# Side-chain recognition between a minibinder and aminoacrylate peracid reductase

The target was a bacterial aminoacrylate peracid reductase: MTDIRRIGVAARYSDLVILGDTAHFSGYVPETTLGLSVAEQTRDILAQIEQSLAEIGSDKSRLLRATIWLADIASYDEMNAVWDAWVLPGQAPARICVESRLADPDYALEIQVVAAL

The starting design was an 80-residue minibinder: RESLEERYRRIFAALSPDEQKVFLRVRDKQLAKYFASGGKKPIDLKDVAAELKRVKPGASRGFRHSVFQLMYPIIKLLAQ

Structure prediction before any mutation:
Amino acid sequence: MTDIRRIGVAARYSDLVILGDTAHFSGYVPETTLGLSVAEQTRDILAQIEQSLAEIGSDKSRLLRATIWLADIASYDEMNAVWDAWVLPGQAPARICVESRLADPDYALEIQVVAAL
Amino acid sequence: RESLEERYRRIFAALSPDEQKVFLRVRDKQLAKYFASGGKKPIDLKDVAAELKRVKPGASRGFRHSVFQLMYPIIKLLAQ
Repeated sequence: MTDIRRIGVAARYSDLVILGDTAHFSGYVPETTLGLSVAEQTRDILAQIEQSLAEIGSDKSRLLRATIWLADIASYDEMNAVWDAWVLPGQAPARICVESRLADPDYALEIQVVAAL
Repeated sequence: RESLEERYRRIFAALSPDEQKVFLRVRDKQLAKYFASGGKKPIDLKDVAAELKRVKPGASRGFRHSVFQLMYPIIKLLAQ
């Protein structure tokens, strides 16, 4: 029997839901980098993810899955330049990267992750 | 298709009454600084983030996202 723990619960969604030893995060979008480059928005998002992982005693070596939605697939190489420098060798999560219209036209990308505790 | 005004109204309306008050306080502080400078110091989202942290240090990610989504159109409008 595995308990569910919810952190940052709002009316429509939670920031994070934990089942057993697995943490499921809501999507991360740019915060202070609206209007800036895809690379800057990617750095913004990855910094947010690192902070959230640290807050639950985890880190990016424990990422299990990353889903990346790009507003424009032409940004793939620019996003990957930041991602590849950030991911730990031999410890990349399972990943998908696709194009999709996002909830705000000023978002160049969104990233959702799953991590082990 | 949702207009920018309709989007702003929807995002703001989805905030709780307490969250609405926090956003307006942050917005008004930033606007006051902008107009006091005679429009010479643009509003920076990093300054919005710092003020939000000062006013409500435990803000959820969803609320922070809403604050930035509401502020950025204002910043763009002032830059015209």

Every structure described here, and every gain, loss or lack of change in binding, was computed rather than measured.

## The salt bridges and the loop before helix 4

The first mutant, R7N+R64N, was predicted to bind more weakly than the starting design. In the binder, R7 on helix 1 had formed a salt bridge with target D104, and R64 on helix 4 had formed one with target E31. Asparagine is shorter and uncharged: N7 made no lasting contact with the target, and N64 only grazed E31. The lost charge pairs were the likely cause, although the cost of each swap could not be separated.

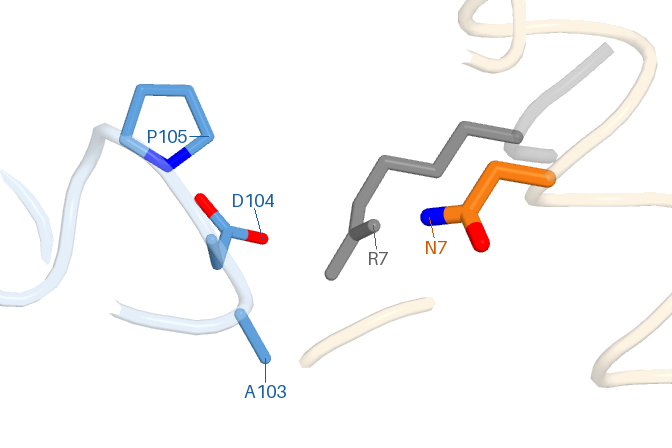
R7N is shown near target A103, D104 and P105, with the old side chain in gray, the new one in orange and the target residues in blue. In every panel, a dashed line is a polar contact in that particular model; the text goes by what most predictions agree on, which may be fewer bonds.

Predicted affinity also fell with A49T+S60Y, so the starting design remained the running best. On binder helix 3, position 49 only brushed target T32 as either alanine or threonine. In the loop before helix 4, S60 had lightly touched target D15, whereas Y60 lay against target A10 and Y13. Binder R61 gained a hydrogen bond to target Y28, but binder R7 and F68 lost their packing against target D104 and T32, respectively. The new contacts may have come at the expense of fit elsewhere.

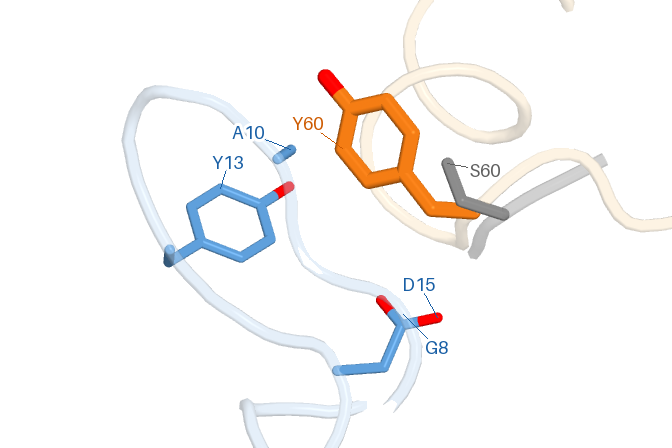
S60Y is shown with target G8, A10, Y13 and D15.

## The aromatic face of helix 4

F68W was a far poorer predicted binder than the running best. The binder's phenylalanine had rested against target E31 and T32, but with tryptophan in its place the complex could not be modelled reliably. There were thus no new contacts to interpret, though one plausible reading is that the larger ring system did not fit.

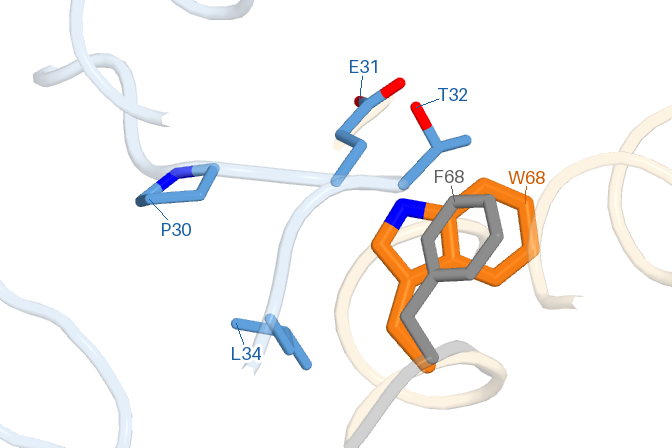
F68W is shown with target P30, E31, T32 and L34.

One helical turn along, Y72H left predicted affinity about the same and was not kept. Like tyrosine, histidine lay against target L34 and D106, and it added hydrogen bonds to D106 and the L34 backbone. Polar groups give up bonds to water when they pair across an interface, which may explain why these additions brought no clear benefit.

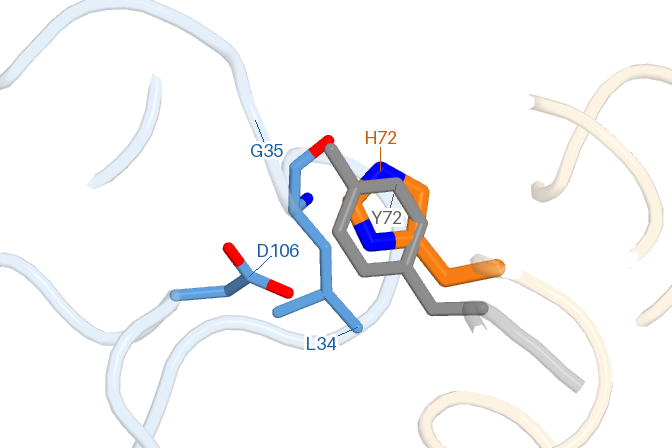
Y72H is shown beside target L34, G35 and D106.

## Loop position 60 and the polar residues of helix 4

With S60T, predicted binding was stronger, and this mutant became the running best. Where the binder's serine had only skimmed target D15, threonine settled against target G8. Threonine keeps the hydroxyl and adds a methyl group, a modest extension that probably suited the accessible backbone of a glycine.

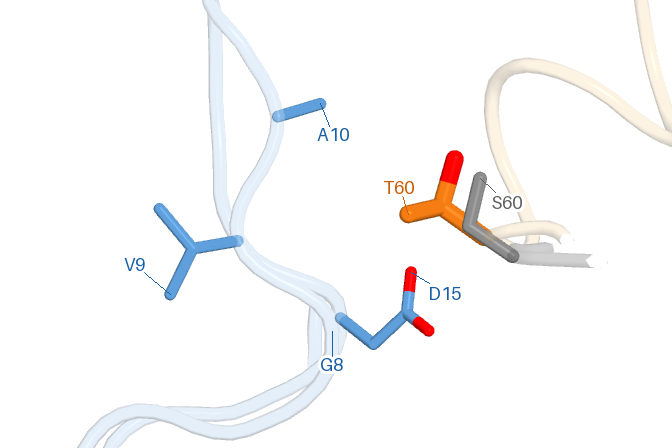
S60T is shown with target G8, V9, A10 and D15.

Q69V, made on the design carrying T60, was predicted to bind about as tightly and was not carried forward. Binder Q69 had both packed against and hydrogen-bonded to target D104 and Y107. Valine preserved the packing without the hydrogen bonds, suggesting that those bonds contributed little on balance.

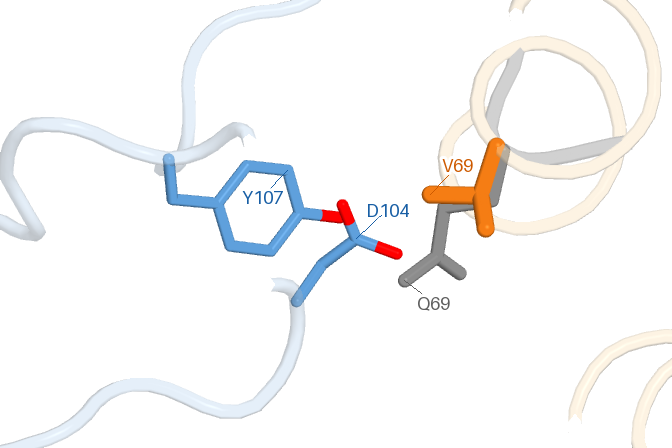
Q69V is shown beside target D104 and Y107.

Predicted affinity was lower for H65F. The binder's histidine had touched target V29, and phenylalanine reached both V29 and E31, so local packing did not explain the decline. Farther away, binder R7 gained a salt bridge to target D106 but lost its packing against D104 and its hydrogen bond to the A103 backbone. That rearrangement may have mattered, as may the placing of a wholly nonpolar ring beside a carboxylate.

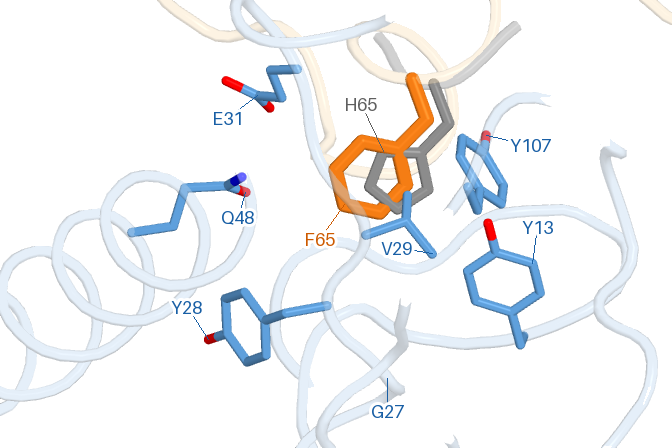
H65F is shown among target residues including Y28, V29, E31 and Q48.

## Helix 3 and the start of helix 4

The double mutant L45V+R61S was predicted to bind more weakly than the running best. On binder helix 3, L45 had spanned target T32 and L34, while the shorter valine reached only T32. On helix 4, R61 had hydrogen-bonded to the backbone of target D15, S26 and G27 and lain against D15, S26 and Y28; serine bonded only to D15. Binder K46 also lost its contact with target T32, although binder Y72 gained one with target G35. Both swaps shortened a well-engaged side chain, and either could have caused the loss.

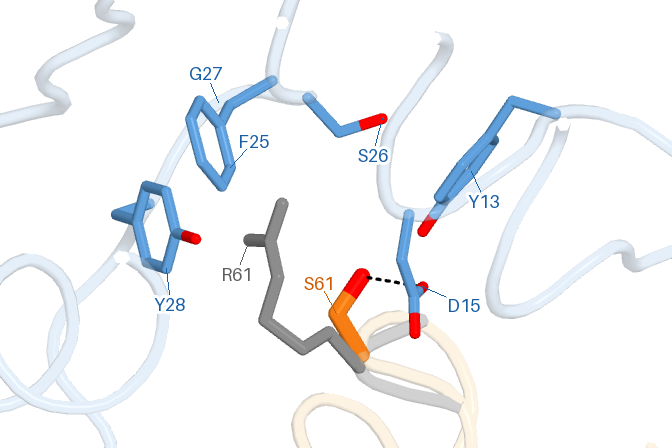
R61S is shown with target residues including D15, S26, G27 and Y28.

L45F was likewise a poorer predicted binder. Phenylalanine covered target T32 and L34, as leucine had, but the neighbouring binder residue K46 no longer rested on T32. Binder R7 also exchanged its hydrogen bond to the target A103 backbone for a salt bridge with D106. The rigid ring may have fitted this patch less well than leucine despite reaching the same partners.

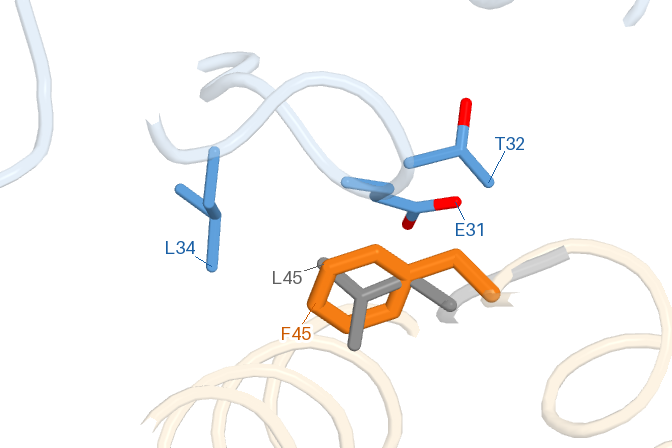
L45F is shown beside target E31, T32 and L34.

## The surface around target E31

Predicted affinity rose with F68A, which joined S60T in the running best. Alanine kept the contact with target E31 and gave up the one with T32. Along the same binder helix, R64 now packed against target E31, H65 formed a hydrogen bond to target Q48, and R61 traded its packing against target D15 and S26 for a further hydrogen bond to S26. Removing the ring probably let helix 4 seat more favorably, an inference consistent with the result for tryptophan.

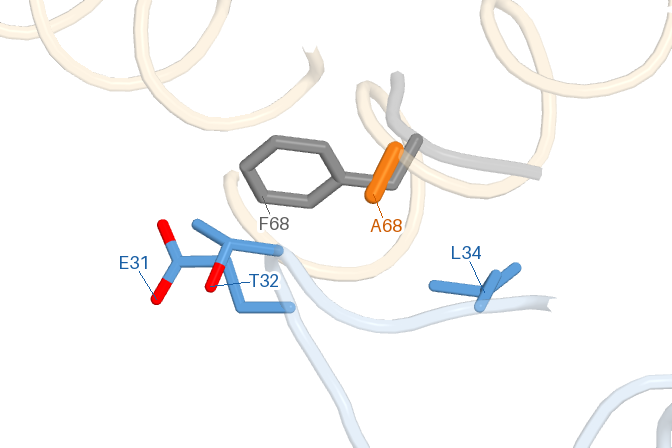
F68A is shown with target E31, T32 and L34.

For A68R+Y72F, predicted binding was far weaker. Binder A68 had sat against target E31, and Y72 against target L34, G35 and D106, but the mutant yielded no trustworthy bound arrangement. Although arginine could in principle pair with E31, its bulk may have crowded the site. A cost from removing the hydroxyl of Y72 could not be excluded.

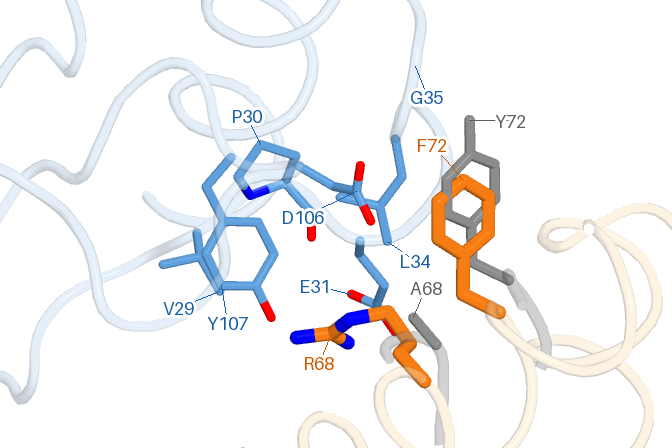
A68R+Y72F is shown with target residues including E31, L34, G35 and D106.

K46Y+A68Q also had a much lower predicted affinity than the running best. Binder Q68 stayed against target E31 and added a hydrogen bond to its backbone, while Y46 retained little of the contact that lysine had made with target T32. Binder R61 reverted to the contacts it had made before F68A. That reversal hinted that a larger residue at 68 again shifted the helix, but the tyrosine may have shared the blame.

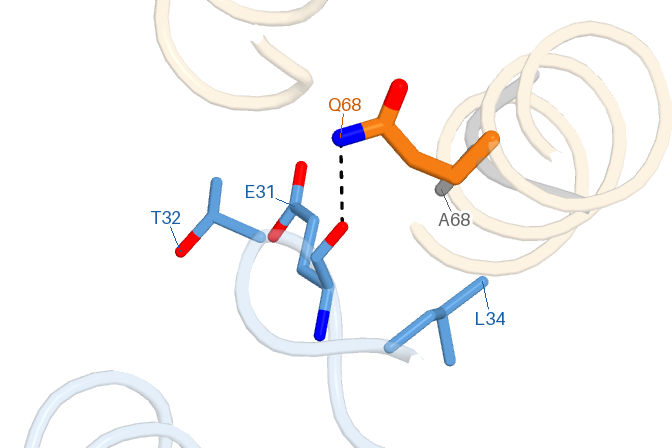
A68Q is shown beside target E31, T32 and L34.

H65Y+P73I was predicted to bind more tightly, and both swaps entered the running best. Binder Y65 retained histidine's contact with target V29 and its hydrogen bond to Q48, spread its packing to Y28, E31 and Q48, and bonded to the V29 backbone. Tyrosine combines a broad ring with a polar group, which the earlier phenylalanine lacked.

Binder position 73 had no persistent target contact before or after, but replacing a proline may have steadied helix 4. Nearby, binder K76 gained a salt bridge with target D106, and at the start of the helix R61 regained its packing against target D15. Neither swap was tested alone, so the credit belonged to the pair.

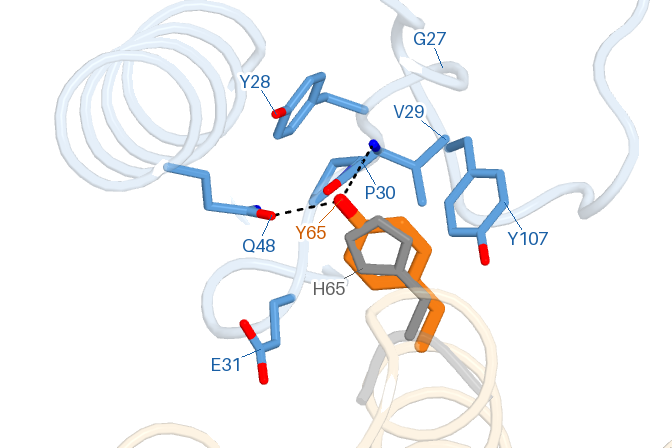
H65Y is shown among target residues including Y28, V29, E31 and Q48.

## Helix 3 opposite target E31 and T32

A49S made no appreciable difference to predicted binding and was set aside. The binder's alanine had been only marginally in touch with target E31 and T32, whereas serine formed a hydrogen bond to E31. The new bond probably did little more than replace interactions with water.

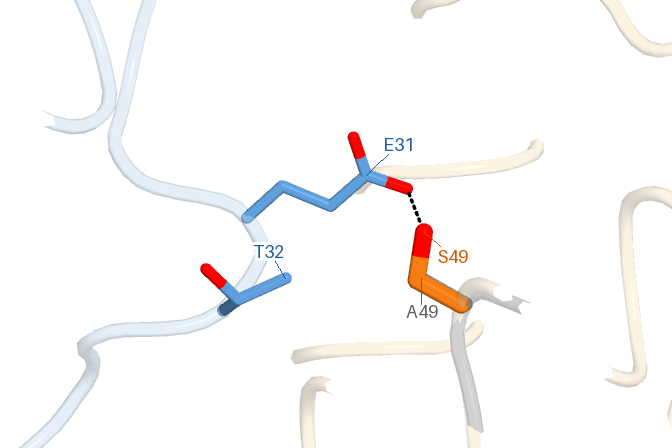
A49S is shown with target E31 and T32.

Predicted affinity held about steady with K46H, and the running best kept its lysine. Both side chains leaned on target T32. This contact therefore seemed to require neither the full length of lysine nor its positive charge.

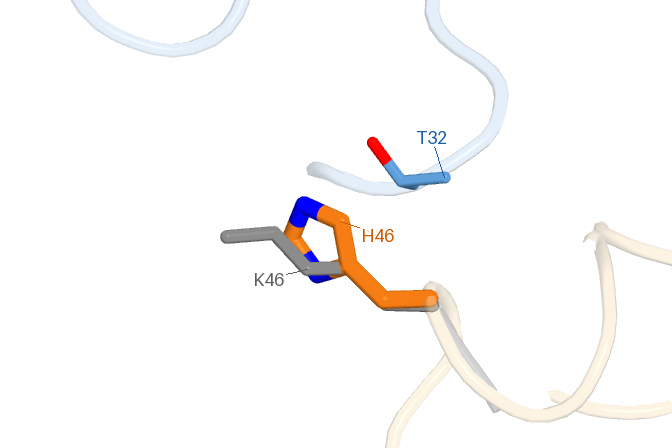
K46H is shown next to target T32.

## Helix 4 opposite the target's loops and strands

Y72H, now tested alongside T60, A68, Y65 and I73, again left predicted binding essentially unchanged and was not adopted. Histidine stayed against target L34 and D106 but lost tyrosine's contact with G35, while binder R61 gained a hydrogen bond to target Y28. The hydrogen bonds made by the earlier H72 were absent, yet the outcome was alike, further suggesting that they counted for little.

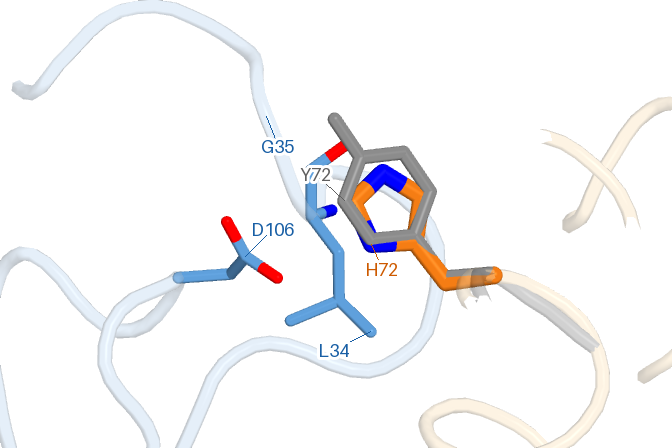
Y72H is shown with target L34, G35 and D106.

R61K was predicted to bind about as tightly as the running best, which retained arginine. Lysine preserved the hydrogen bonds to target S26 and the backbone of S26 and G27, along with the packing against D15 and Y28. The binder's main chain still bonded to D15, although the bond to that residue's backbone was lost and packing against S26 was added. A long side chain with a positive, hydrogen-donating tip appeared sufficient here.

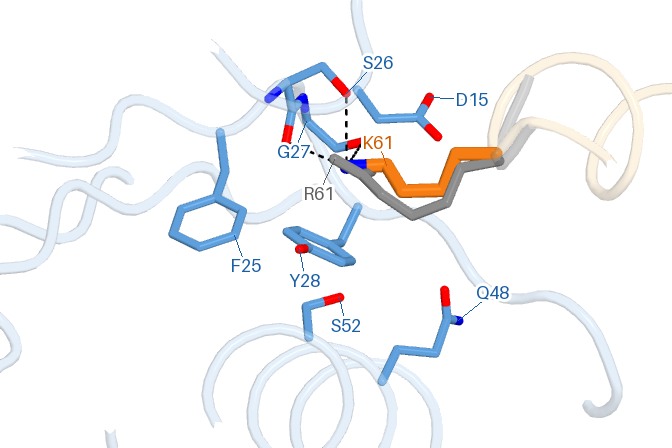
R61K is shown among target residues including D15, S26, G27 and Y28.

With Y72N, predicted affinity was also about the same, and the swap was not kept. Asparagine touched target L34 and hydrogen-bonded to D106, giving up tyrosine's packing against G35 and D106. Binder R61 gained a salt bridge with target D15 but lost its bond to the G27 backbone. Binder R7 lost its salt bridge to target D106, and binder Q69 its packing against target D104. An aromatic ring at 72 thus seemed dispensable.

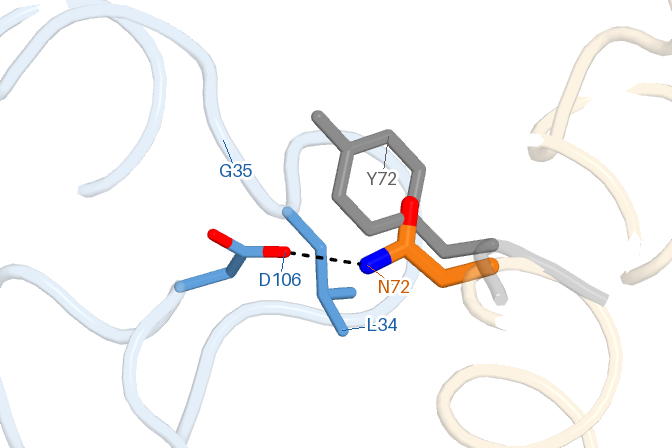
Y72N is shown beside target L34, G35 and D106.

## The whole interface

The best design overall carried S60T+H65Y+F68A+P73I. It was predicted to bind far more tightly than the starting design, and its interface was modelled with confidence.

Its sequence was: RESLEERYRRIFAALSPDEQKVFLRVRDKQLAKYFASGGKKPIDLKDVAAELKRVKPGATRGFRYSVAQLMYIIIKLLAQ

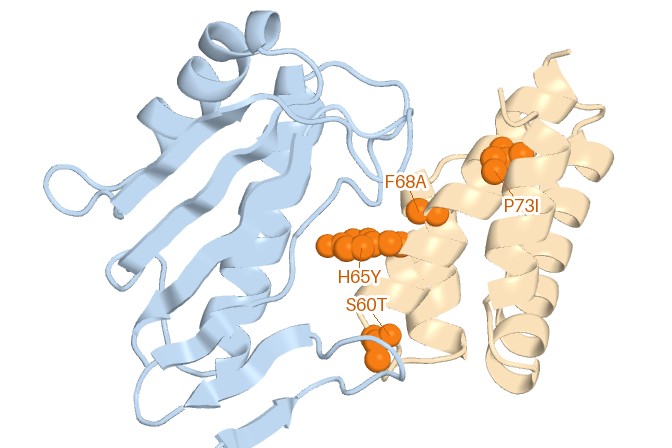
The final complex is shown with the target in pale blue, the binder in pale orange and the side chains that differ from the start as orange spheres.

The predictions favored a binder that laid helix 4 across the target's S26 to G35 stretch, with a long, positive side chain at binder position 61 to reach the target backbone and a small one, alanine, at 68 opposite target E31. Tyrosine at 65, introduced together with isoleucine in place of proline at 73, supplied both packing and hydrogen bonds around target V29 and Q48. Threonine at 60 suited target G8, and leucine at 45 suited target T32 and L34. Around these contacts, binder R7, R64 and K76 paired with the target's acidic residues: E31, D104 and D106.

The clearest thing to avoid was bulk at binder position 68, where every mutant bearing tryptophan, arginine or glutamine was a far poorer predicted binder, though the latter two carried a second swap. The predictions also disfavored phenylalanine at 45 or 65, the joint loss of R7 and R64, the joint shortening of 45 and 61, and tyrosine at 60 combined with threonine at 49. There was more freedom for histidine at 46, serine at 49, valine at 69, and histidine or asparagine at 72. Extra hydrogen bonds at 49 and 72 did not raise predicted affinity, suggesting that this target rewarded side chains of the right size more than added polar contacts alone.